Scientist: The target is the bacterial high-affinity zinc uptake system ATP-binding protein ZnuC.

Target sequence: MSPVESLNHAMTQPRANPPVDSDALRAQRQVSGNSPEPEASPLPLEVRDLTVSYDRKAVLWNVNLDVAAGRIVGIVGPNGAGKTTLIKAIMGLLPRQAGTVRINGGPLKKQPGAIGYVPQRETVDWDFPVTVYDVVMMGTYGRLGLFRRPGRKERELCERCLQQVQMLPFAHRQIANLSGGQQQRVFLARALAQEAMIYLMDEPFAGVDAVTESAIIDLLRKLRDDGRTILVIHHDLQTAADYFDEILLLNRRVVAYGPTKDVFTTENLRATYGGRLAVMPDTVGGET

Starting minibinder: FFFFFFDDDADGDDQIKYFKILRKIIRAIRKPIRKILKILKKILKILKKKGEENGSDEVEKKYEDVKFLYAYFLHIFITLNEFDPVDDQ

Predicted complex (target, then binder):
Amino acid sequence: MSPVESLNHAMTQPRANPPVDSDALRAQRQVSGNSPEPEASPLPLEVRDLTVSYDRKAVLWNVNLDVAAGRIVGIVGPNGAGKTTLIKAIMGLLPRQAGTVRINGGPLKKQPGAIGYVPQRETVDWDFPVTVYDVVMMGTYGRLGLFRRPGRKERELCERCLQQVQMLPFAHRQIANLSGGQQQRVFLARALAQEAMIYLMDEPFAGVDAVTESAIIDLLRKLRDDGRTILVIHHDLQTAADYFDEILLLNRRVVAYGPTKDVFTTENLRATYGGRLAVMPDTVGGET
Amino acid sequence: FFFFFFDDDADGDDQIKYFKILRKIIRAIRKPIRKILKILKKILKILKKKGEENGSDEVEKKYEDVKFLYAYFLHIFITLNEFDPVDDQ
């Protein structure tokens, strides 16, 4: 079945999940509805008919996305695809022309602190006189309230977060004196200190060496295995099939979404990138 | 992440209108915060120099207090930068 035919089949309902096995999900819901059972837990993230535009310039068109707990989802697409716009709209930082975003079945305002955010490192100038410890502690500020000083619980949490990224020995180092890879580990620790259920990360692997990249993916896999939901904007097609449980191929619209092996195919990549695809990755799933 | 302004309970046209106003407010707030950060940075440099010269416990406590305040305003400043219109990543 071609990706286009799979998309048409998946879009017979008000659902956004193109060539993913949507029929199995619908059938499972039907079976669950036929028996006395406890109510199912809401999905961590549900995006419905999301359209985002700026001054009549559409950036995202009718995006639909359902993400289960315990998943690492790669958001993959060309420059200009709207990847950063999508995660900022999910966080409620950008206006929406249309559509809804639900976190654990409800609006974002009823889920304070549900989202941990790691911005793209290259867009943040961290040339400030603050230590590693100071940066990670920022992750606790939101739940403490206005100008409240962190206490013992926050200090112990930040030490645990630094240990998780293998940066605890550097806790008193100035952030500006770290390598880019070390800074990235610290930004991840800051996000961990938010103690979120959903993590949104913008190119967390960009500009880091192979050792740091391996450490970051190992951390993300531990978070996933602990039941967290992780969405990653990712540009390196050669690693995408290895890193992500599911992939969202985005070019202003959802080209395809679902399990990596079903979505990360030559046909779908061609549809997403067109002539802008310089090299087909070696790890393309779903033989065409 | 605790800062957000747009949720499902607002009309899309209203959200766009509020976003224009919000951006003006955020840009206006950034300037005084940047000035506060510059002042706190100067104070931190002075306190660090004094600590190297005569390392009293009181100077170290003042340094840590000002560092917390700097980190807090820095957190606000960085968070506010995320509300700018998005590039097309």

Colleague: Every structure and outcome here is a computed prediction, with nothing measured in a lab.

Scientist: How would you rate the binder mutation F68V: helpful, harmful or neutral?

Colleague: It is predicted to hurt badly. Phe68, in the binder's second helix, rests against the target's Tyr141, Arg149 and Pro150, whereas valine reaches only Pro150. The binder's Tyr72 and Phe73 also lose hold of target Phe147, so the large ring probably helps seat this whole stretch. Phe68 stays.

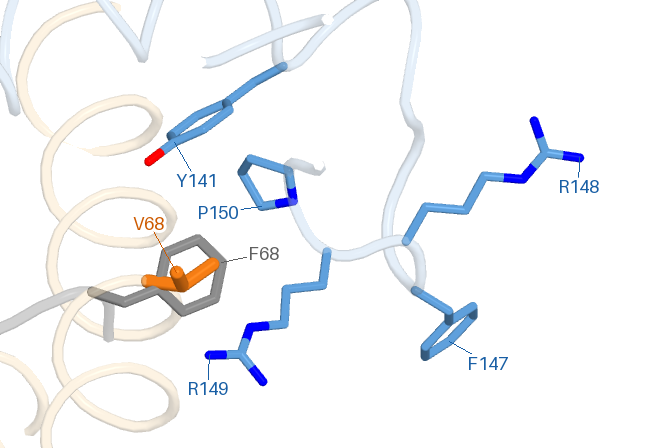
F68V, with the old side chain in gray, the new one in orange, and target Tyr141, Phe147, Arg148, Arg149 and Pro150 in blue. Only one of the repeated predictions is pictured each time, with dashes for its possible hydrogen bonds; a bond that most other predictions lack is treated as absent in the text.

Scientist: We are deciding what to keep. Should the Q89N variant bind worse than the best design so far?

Colleague: No, it is predicted to bind about as well. The binder's terminal Gln89 shares a backbone hydrogen bond with target Gly82, while asparagine only grazes target Asn79, Gly80, Glu203 and His235. Binder Asp88 now meets that Gly82, which may compensate. The mutation is not kept.

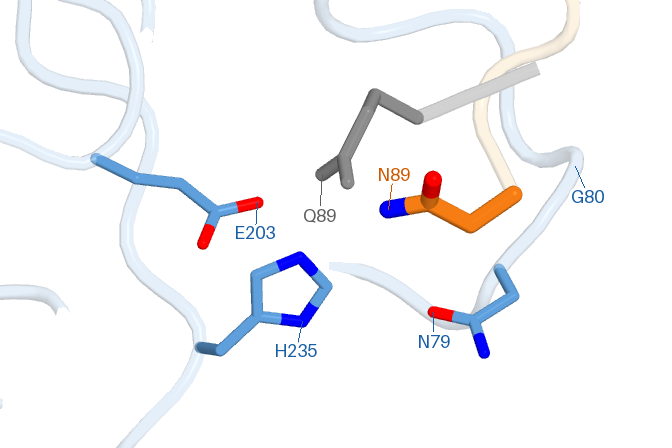
Q89N near target Asn79, Gly80, Glu203 and His235, with the old binder overlaid on the new pose.

Scientist: Would A10M make the binder better?

Colleague: Probably yes, by the prediction, and it is carried forward. Neither alanine nor methionine at this loop position touches the target consistently. Binder Asp7 gains a backbone hydrogen bond to target Arg96, but that also appears in both earlier steps, so the contacts don't explain the gain.

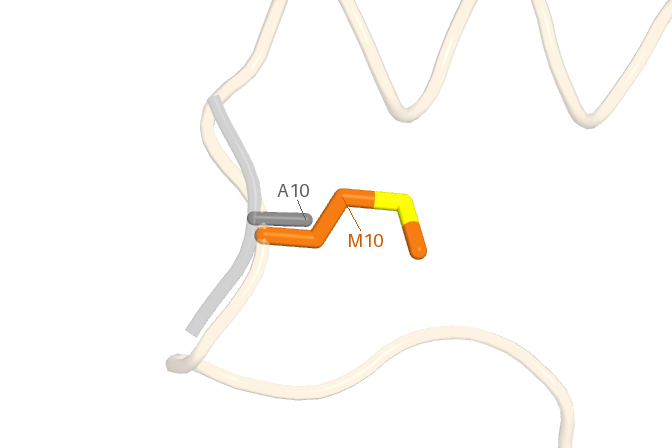
A10M, with no target residue near enough to draw.

Scientist: Is the F6E variant predicted to bind more strongly?

Colleague: No, it is predicted to bind far more weakly. In the binder's opening loop, Phe6 lies along target Gly92, Leu93, Leu94 and Pro95 and shares a backbone hydrogen bond with that glycine. Glutamate instead hydrogen-bonds to target Arg96, Leu108 and Lys109, and the binder shifts. A charged group probably suits the original, largely nonpolar patch poorly. Phe6 stays.

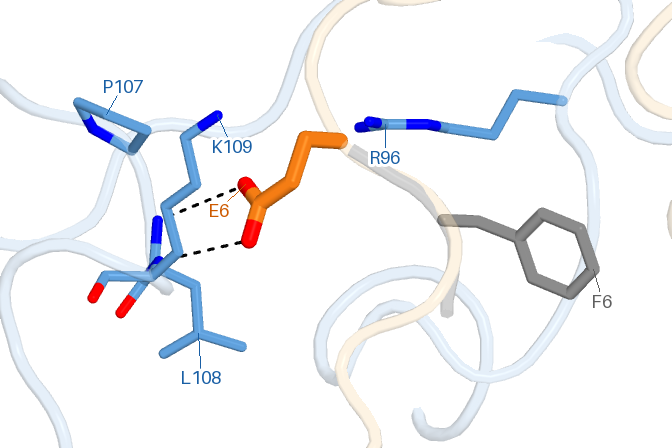
F6E near target Arg96, Pro107, Leu108 and Lys109, with the old binder overlaid on the new pose.

Scientist: I need a binder at least as good as the best design so far. Do F5K, V86P and Q89N together clear that bar?

Colleague: Yes, they are predicted to surpass it, and all three join A10M. In the binder's opening loop, Lys5 rests on target Gly92 and Leu108, where Phe5 had a backbone hydrogen bond to the glycine. In the binder's tail, Val86 touches target Thr84 and Lys88, while proline touches Thr84 and Thr85 and may stiffen the chain. Binder position 89 only brushes the region of target Asn79 and Gly80 either way. No single mutation can take the credit.

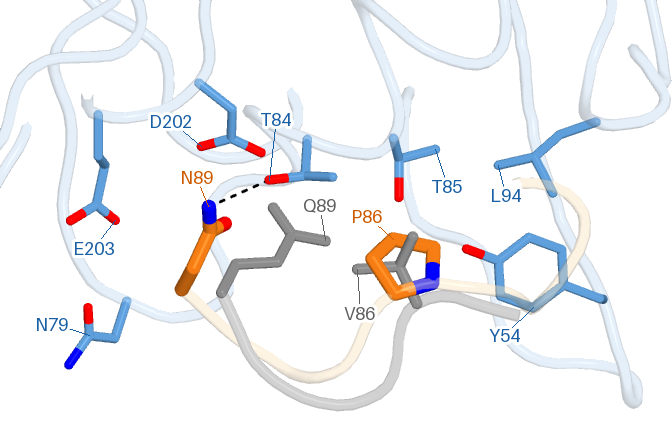
V86P and Q89N among target residues including Tyr54, Asn79, Thr84, Thr85 and Glu203.

Scientist: True or false: combining F6Y, E64A and L74E would favor binding over the best design so far.

Colleague: False; it is predicted to disfavor binding strongly, and is dropped. Binder Tyr6 contacts target Gly92 and Arg96 but leaves Leu93, Leu94 and Pro95. In the binder's second helix, Ala64 loses a backbone hydrogen bond to target Arg149. Binder Leu74 sits against target Phe128, Val130 and Met138, of which glutamate keeps only the last. The pose moves too. Added polarity at either oily patch could be responsible.

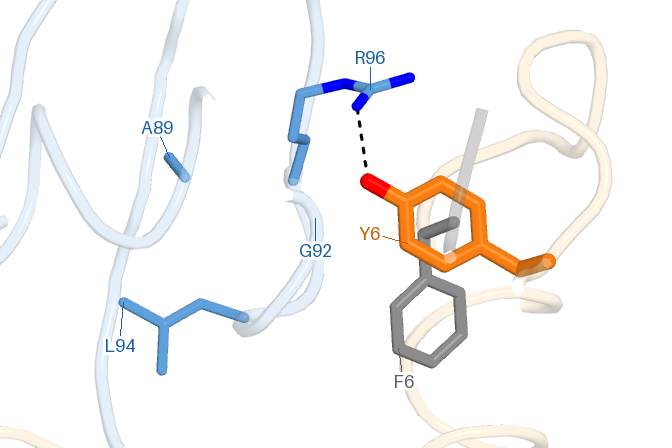
F6Y near target Ala89, Gly92, Leu94 and Arg96, with the old binder overlaid on the new pose.

Scientist: Rate F6T, I26V and D65E together: do they help, hurt or neither?

Colleague: They are predicted to hurt, so none is kept. The binder shifts, and its Thr6 leaves the target's Gly92 to Pro95 patch, merely skimming Lys109. Binder position 26, in the first helix, has no lasting contact either way. In the second helix, Glu65 lacks the salt bridge Asp65 makes with target Arg149. Losing the ring is a plausible cause, though it isn't isolated here.

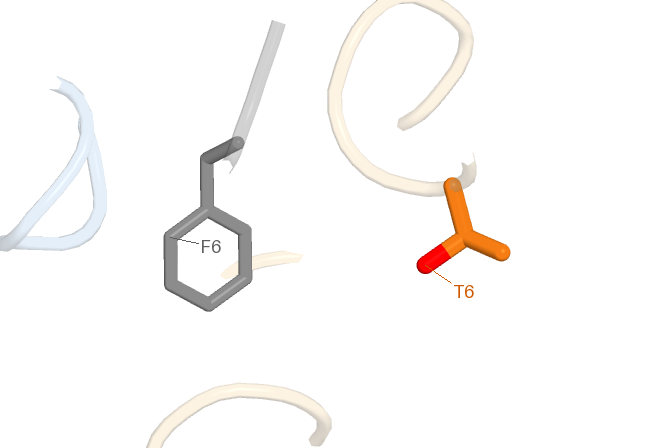
F6T, with the old binder overlaid on the new pose and no target residue near enough to draw.

Scientist: Should a variant with F6S, D8E and F68V bind worse than the best design so far?

Colleague: Yes, far worse in the prediction, and it is discarded. Binder Ser6 has no stable contact. Its loop neighbor Asp8 forms salt bridges with target Arg96 and Arg102 and contacts Thr100 and Val101, whereas the longer glutamate just brushes Pro107. Binder Val68 only grazes target Arg149, and the pose changes. F68V is already costly alone, so the others' share is unclear.

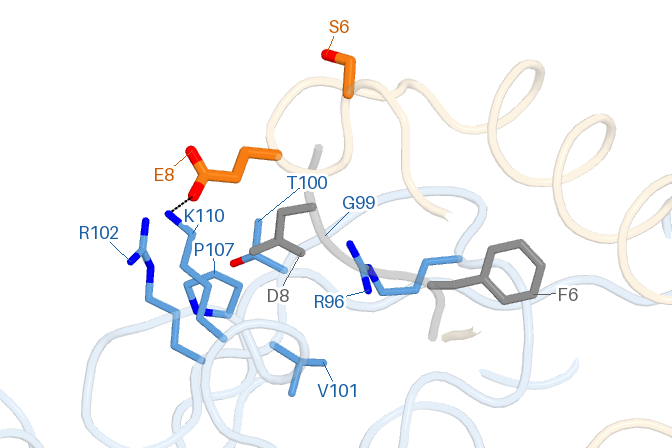
D8E and F6S among target residues including Arg96, Thr100, Val101, Arg102 and Pro107.

Scientist: Would E82R make the binder better?

Colleague: Probably not; predicted binding looks unchanged. Glu82, in the binder's second helix, forms a salt bridge with target Lys88 and a hydrogen bond to Tyr117. Arginine still contacts both, but pairs with target Glu122 and approaches the positive Arg190. The gains and losses may cancel. Glu82 stays.

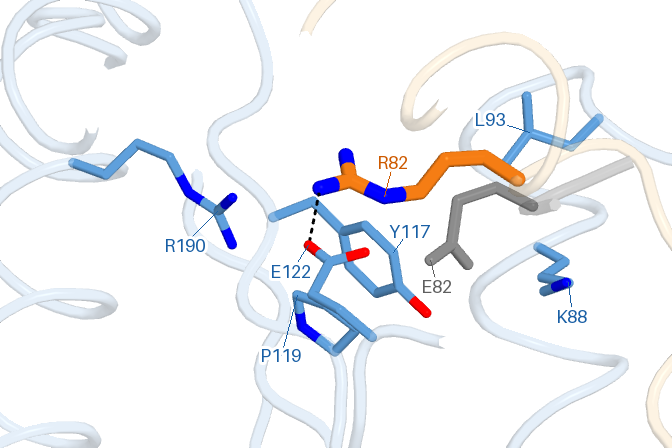
E82R among target residues including Lys88, Tyr117, Glu122 and Arg190.

Scientist: Is the H75S variant predicted to bind more strongly?

Colleague: No, its predicted binding is weaker, so His75 remains in the binder's second helix. Both side chains touch target Met138 and Tyr141, though the small serine probably covers them less fully. Farther off, binder Phe6 loses a backbone hydrogen bond to target Arg96, and binder Ile16 leaves target Gln97.

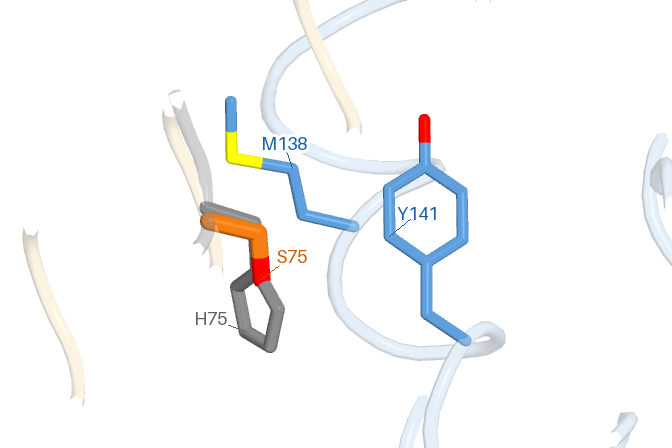
H75S beside target Met138 and Tyr141.

Scientist: I need something at least as good as the best design so far. Does I78L qualify?

Colleague: Yes, it is predicted to match it, though it isn't adopted. Ile78, in the binder's second helix, touches target Val124 and Trp126, and leucine keeps only the tryptophan. A similarly sized hydrophobic side chain against that ring seems sufficient.

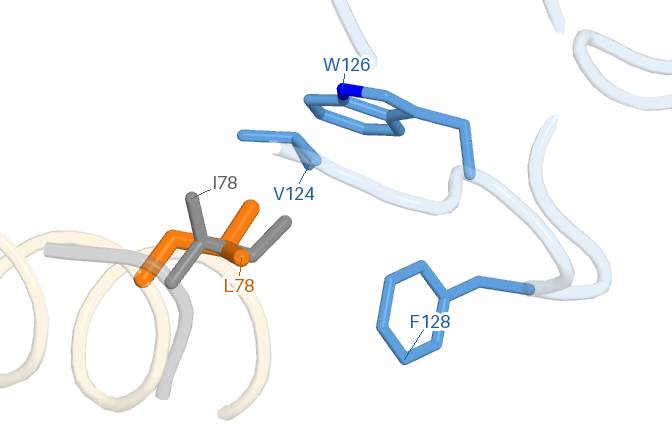
I78L beside target Val124, Trp126 and Phe128.

Scientist: True or false: P86Q would favor binding.

Colleague: False; it is expected to disfavor binding. The binder's Pro86 sits against target Thr84 and Thr85, while glutamine finds no steady partner. Binder Glu82 also loses its bonds to target Lys88 and Tyr117. A compact nonpolar residue, like proline or the earlier valine, may seat the tail better. Proline stays.

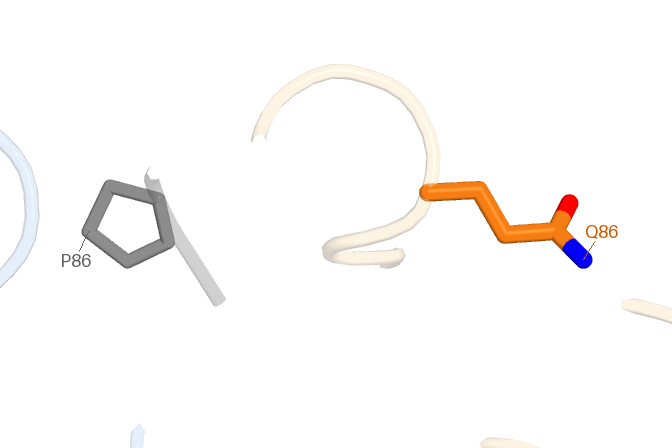
P86Q, with the old binder overlaid on the new pose and no target residue near enough to draw.

Scientist: Rate Y72M: helpful, harmful or neutral?

Colleague: Very harmful, the prediction says. Tyr72, in the binder's second helix, lies against target Tyr141 and Phe147 and hydrogen-bonds to the latter's backbone. Methionine touches target Leu146 and Phe147 but loses that bond and Tyr141, which binder Phe68 also leaves. Hydrophobic bulk alone apparently cannot replace a ring bearing a hydroxyl. Tyrosine stays.

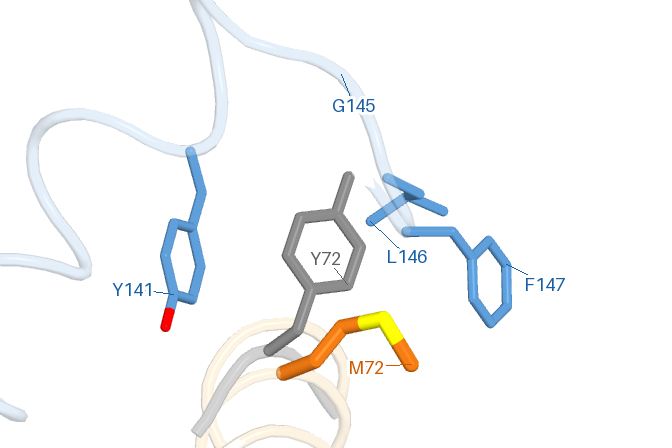
Y72M beside target Tyr141, Gly145, Leu146 and Phe147.

Scientist: Should K67L bind worse than the best design so far?

Colleague: Yes, it is predicted to be worse, and is left out. Lys67, in the binder's second helix, forms a salt bridge with target Asp134. Leucine still touches that aspartate but offers no opposite charge, which likely explains the loss.

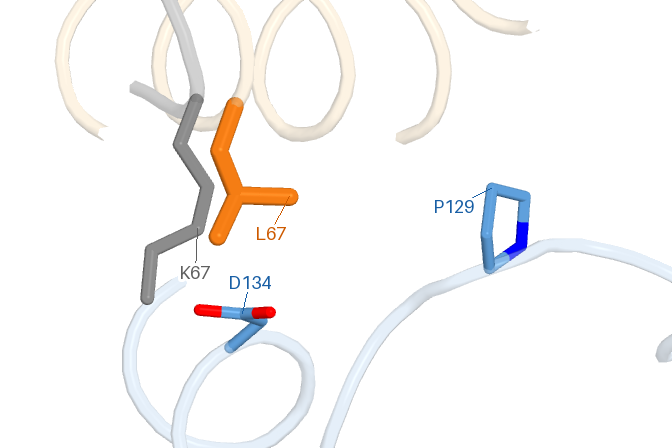
K67L beside target Pro129 and Asp134.

Scientist: Would D7Q make the binder better?

Colleague: Probably not; it is predicted to be about the same, and isn't kept. The binder's loop residue Asp7 has a backbone hydrogen bond to target Arg96 and touches Lys109. Glutamine keeps both and adds hydrogen bonds to the backbone of target Leu108 and Lys109, while binder Glu82 loses its salt bridge. Extra contacts need not bring a net gain.

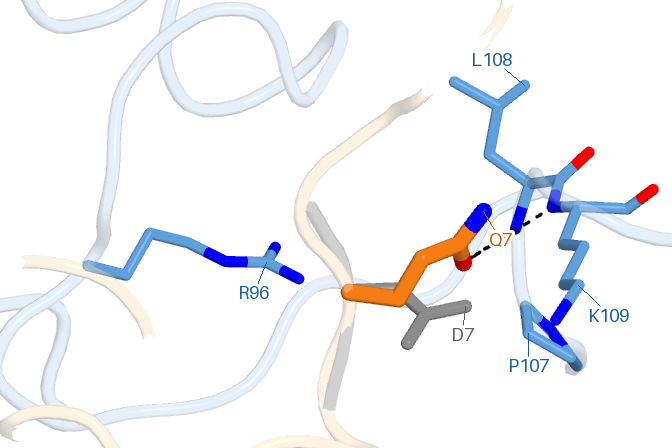
D7Q beside target Arg96, Pro107, Leu108 and Lys109.

Scientist: Which design is best overall?

Colleague: The one carrying F5K, A10M, V86P and Q89N. It is predicted to be far better than the start, with a confidently modelled interface.

Final sequence: FFFFKFDDDMDGDDQIKYFKILRKIIRAIRKPIRKILKILKKILKILKKKGEENGSDEVEKKYEDVKFLYAYFLHIFITLNEFDPPDDN

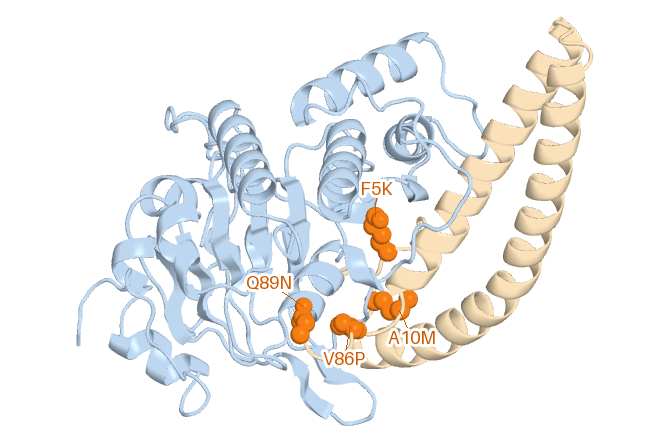
The final complex, with the target in pale blue, the binder in pale orange, and side chains that differ from the start as orange spheres.

Scientist: What does this target want from a binder?

Colleague: The predictions favor aromatic anchors in two regions: binder Phe6 on the target's Gly92 to Pro95 loop, and binder Phe68 and Tyr72 around target Tyr141 and Phe147. They also favor histidine over serine at binder position 75, a positive charge at 67 facing target Asp134, and proline over glutamine at binder position 86. The binder's hydrophobic Leu74 and salt-bridging Asp8 and Asp65 look worth keeping, though they change only alongside other mutations. Binder Met10 is favored for no evident reason.

The binder tolerates glutamine at 7, leucine at 78, arginine at 82 and either amide at 89. The predictions argue against shrinking the rings, placing charge on the nonpolar patches, or trading Tyr72 or Lys67 for a purely hydrophobic side chain.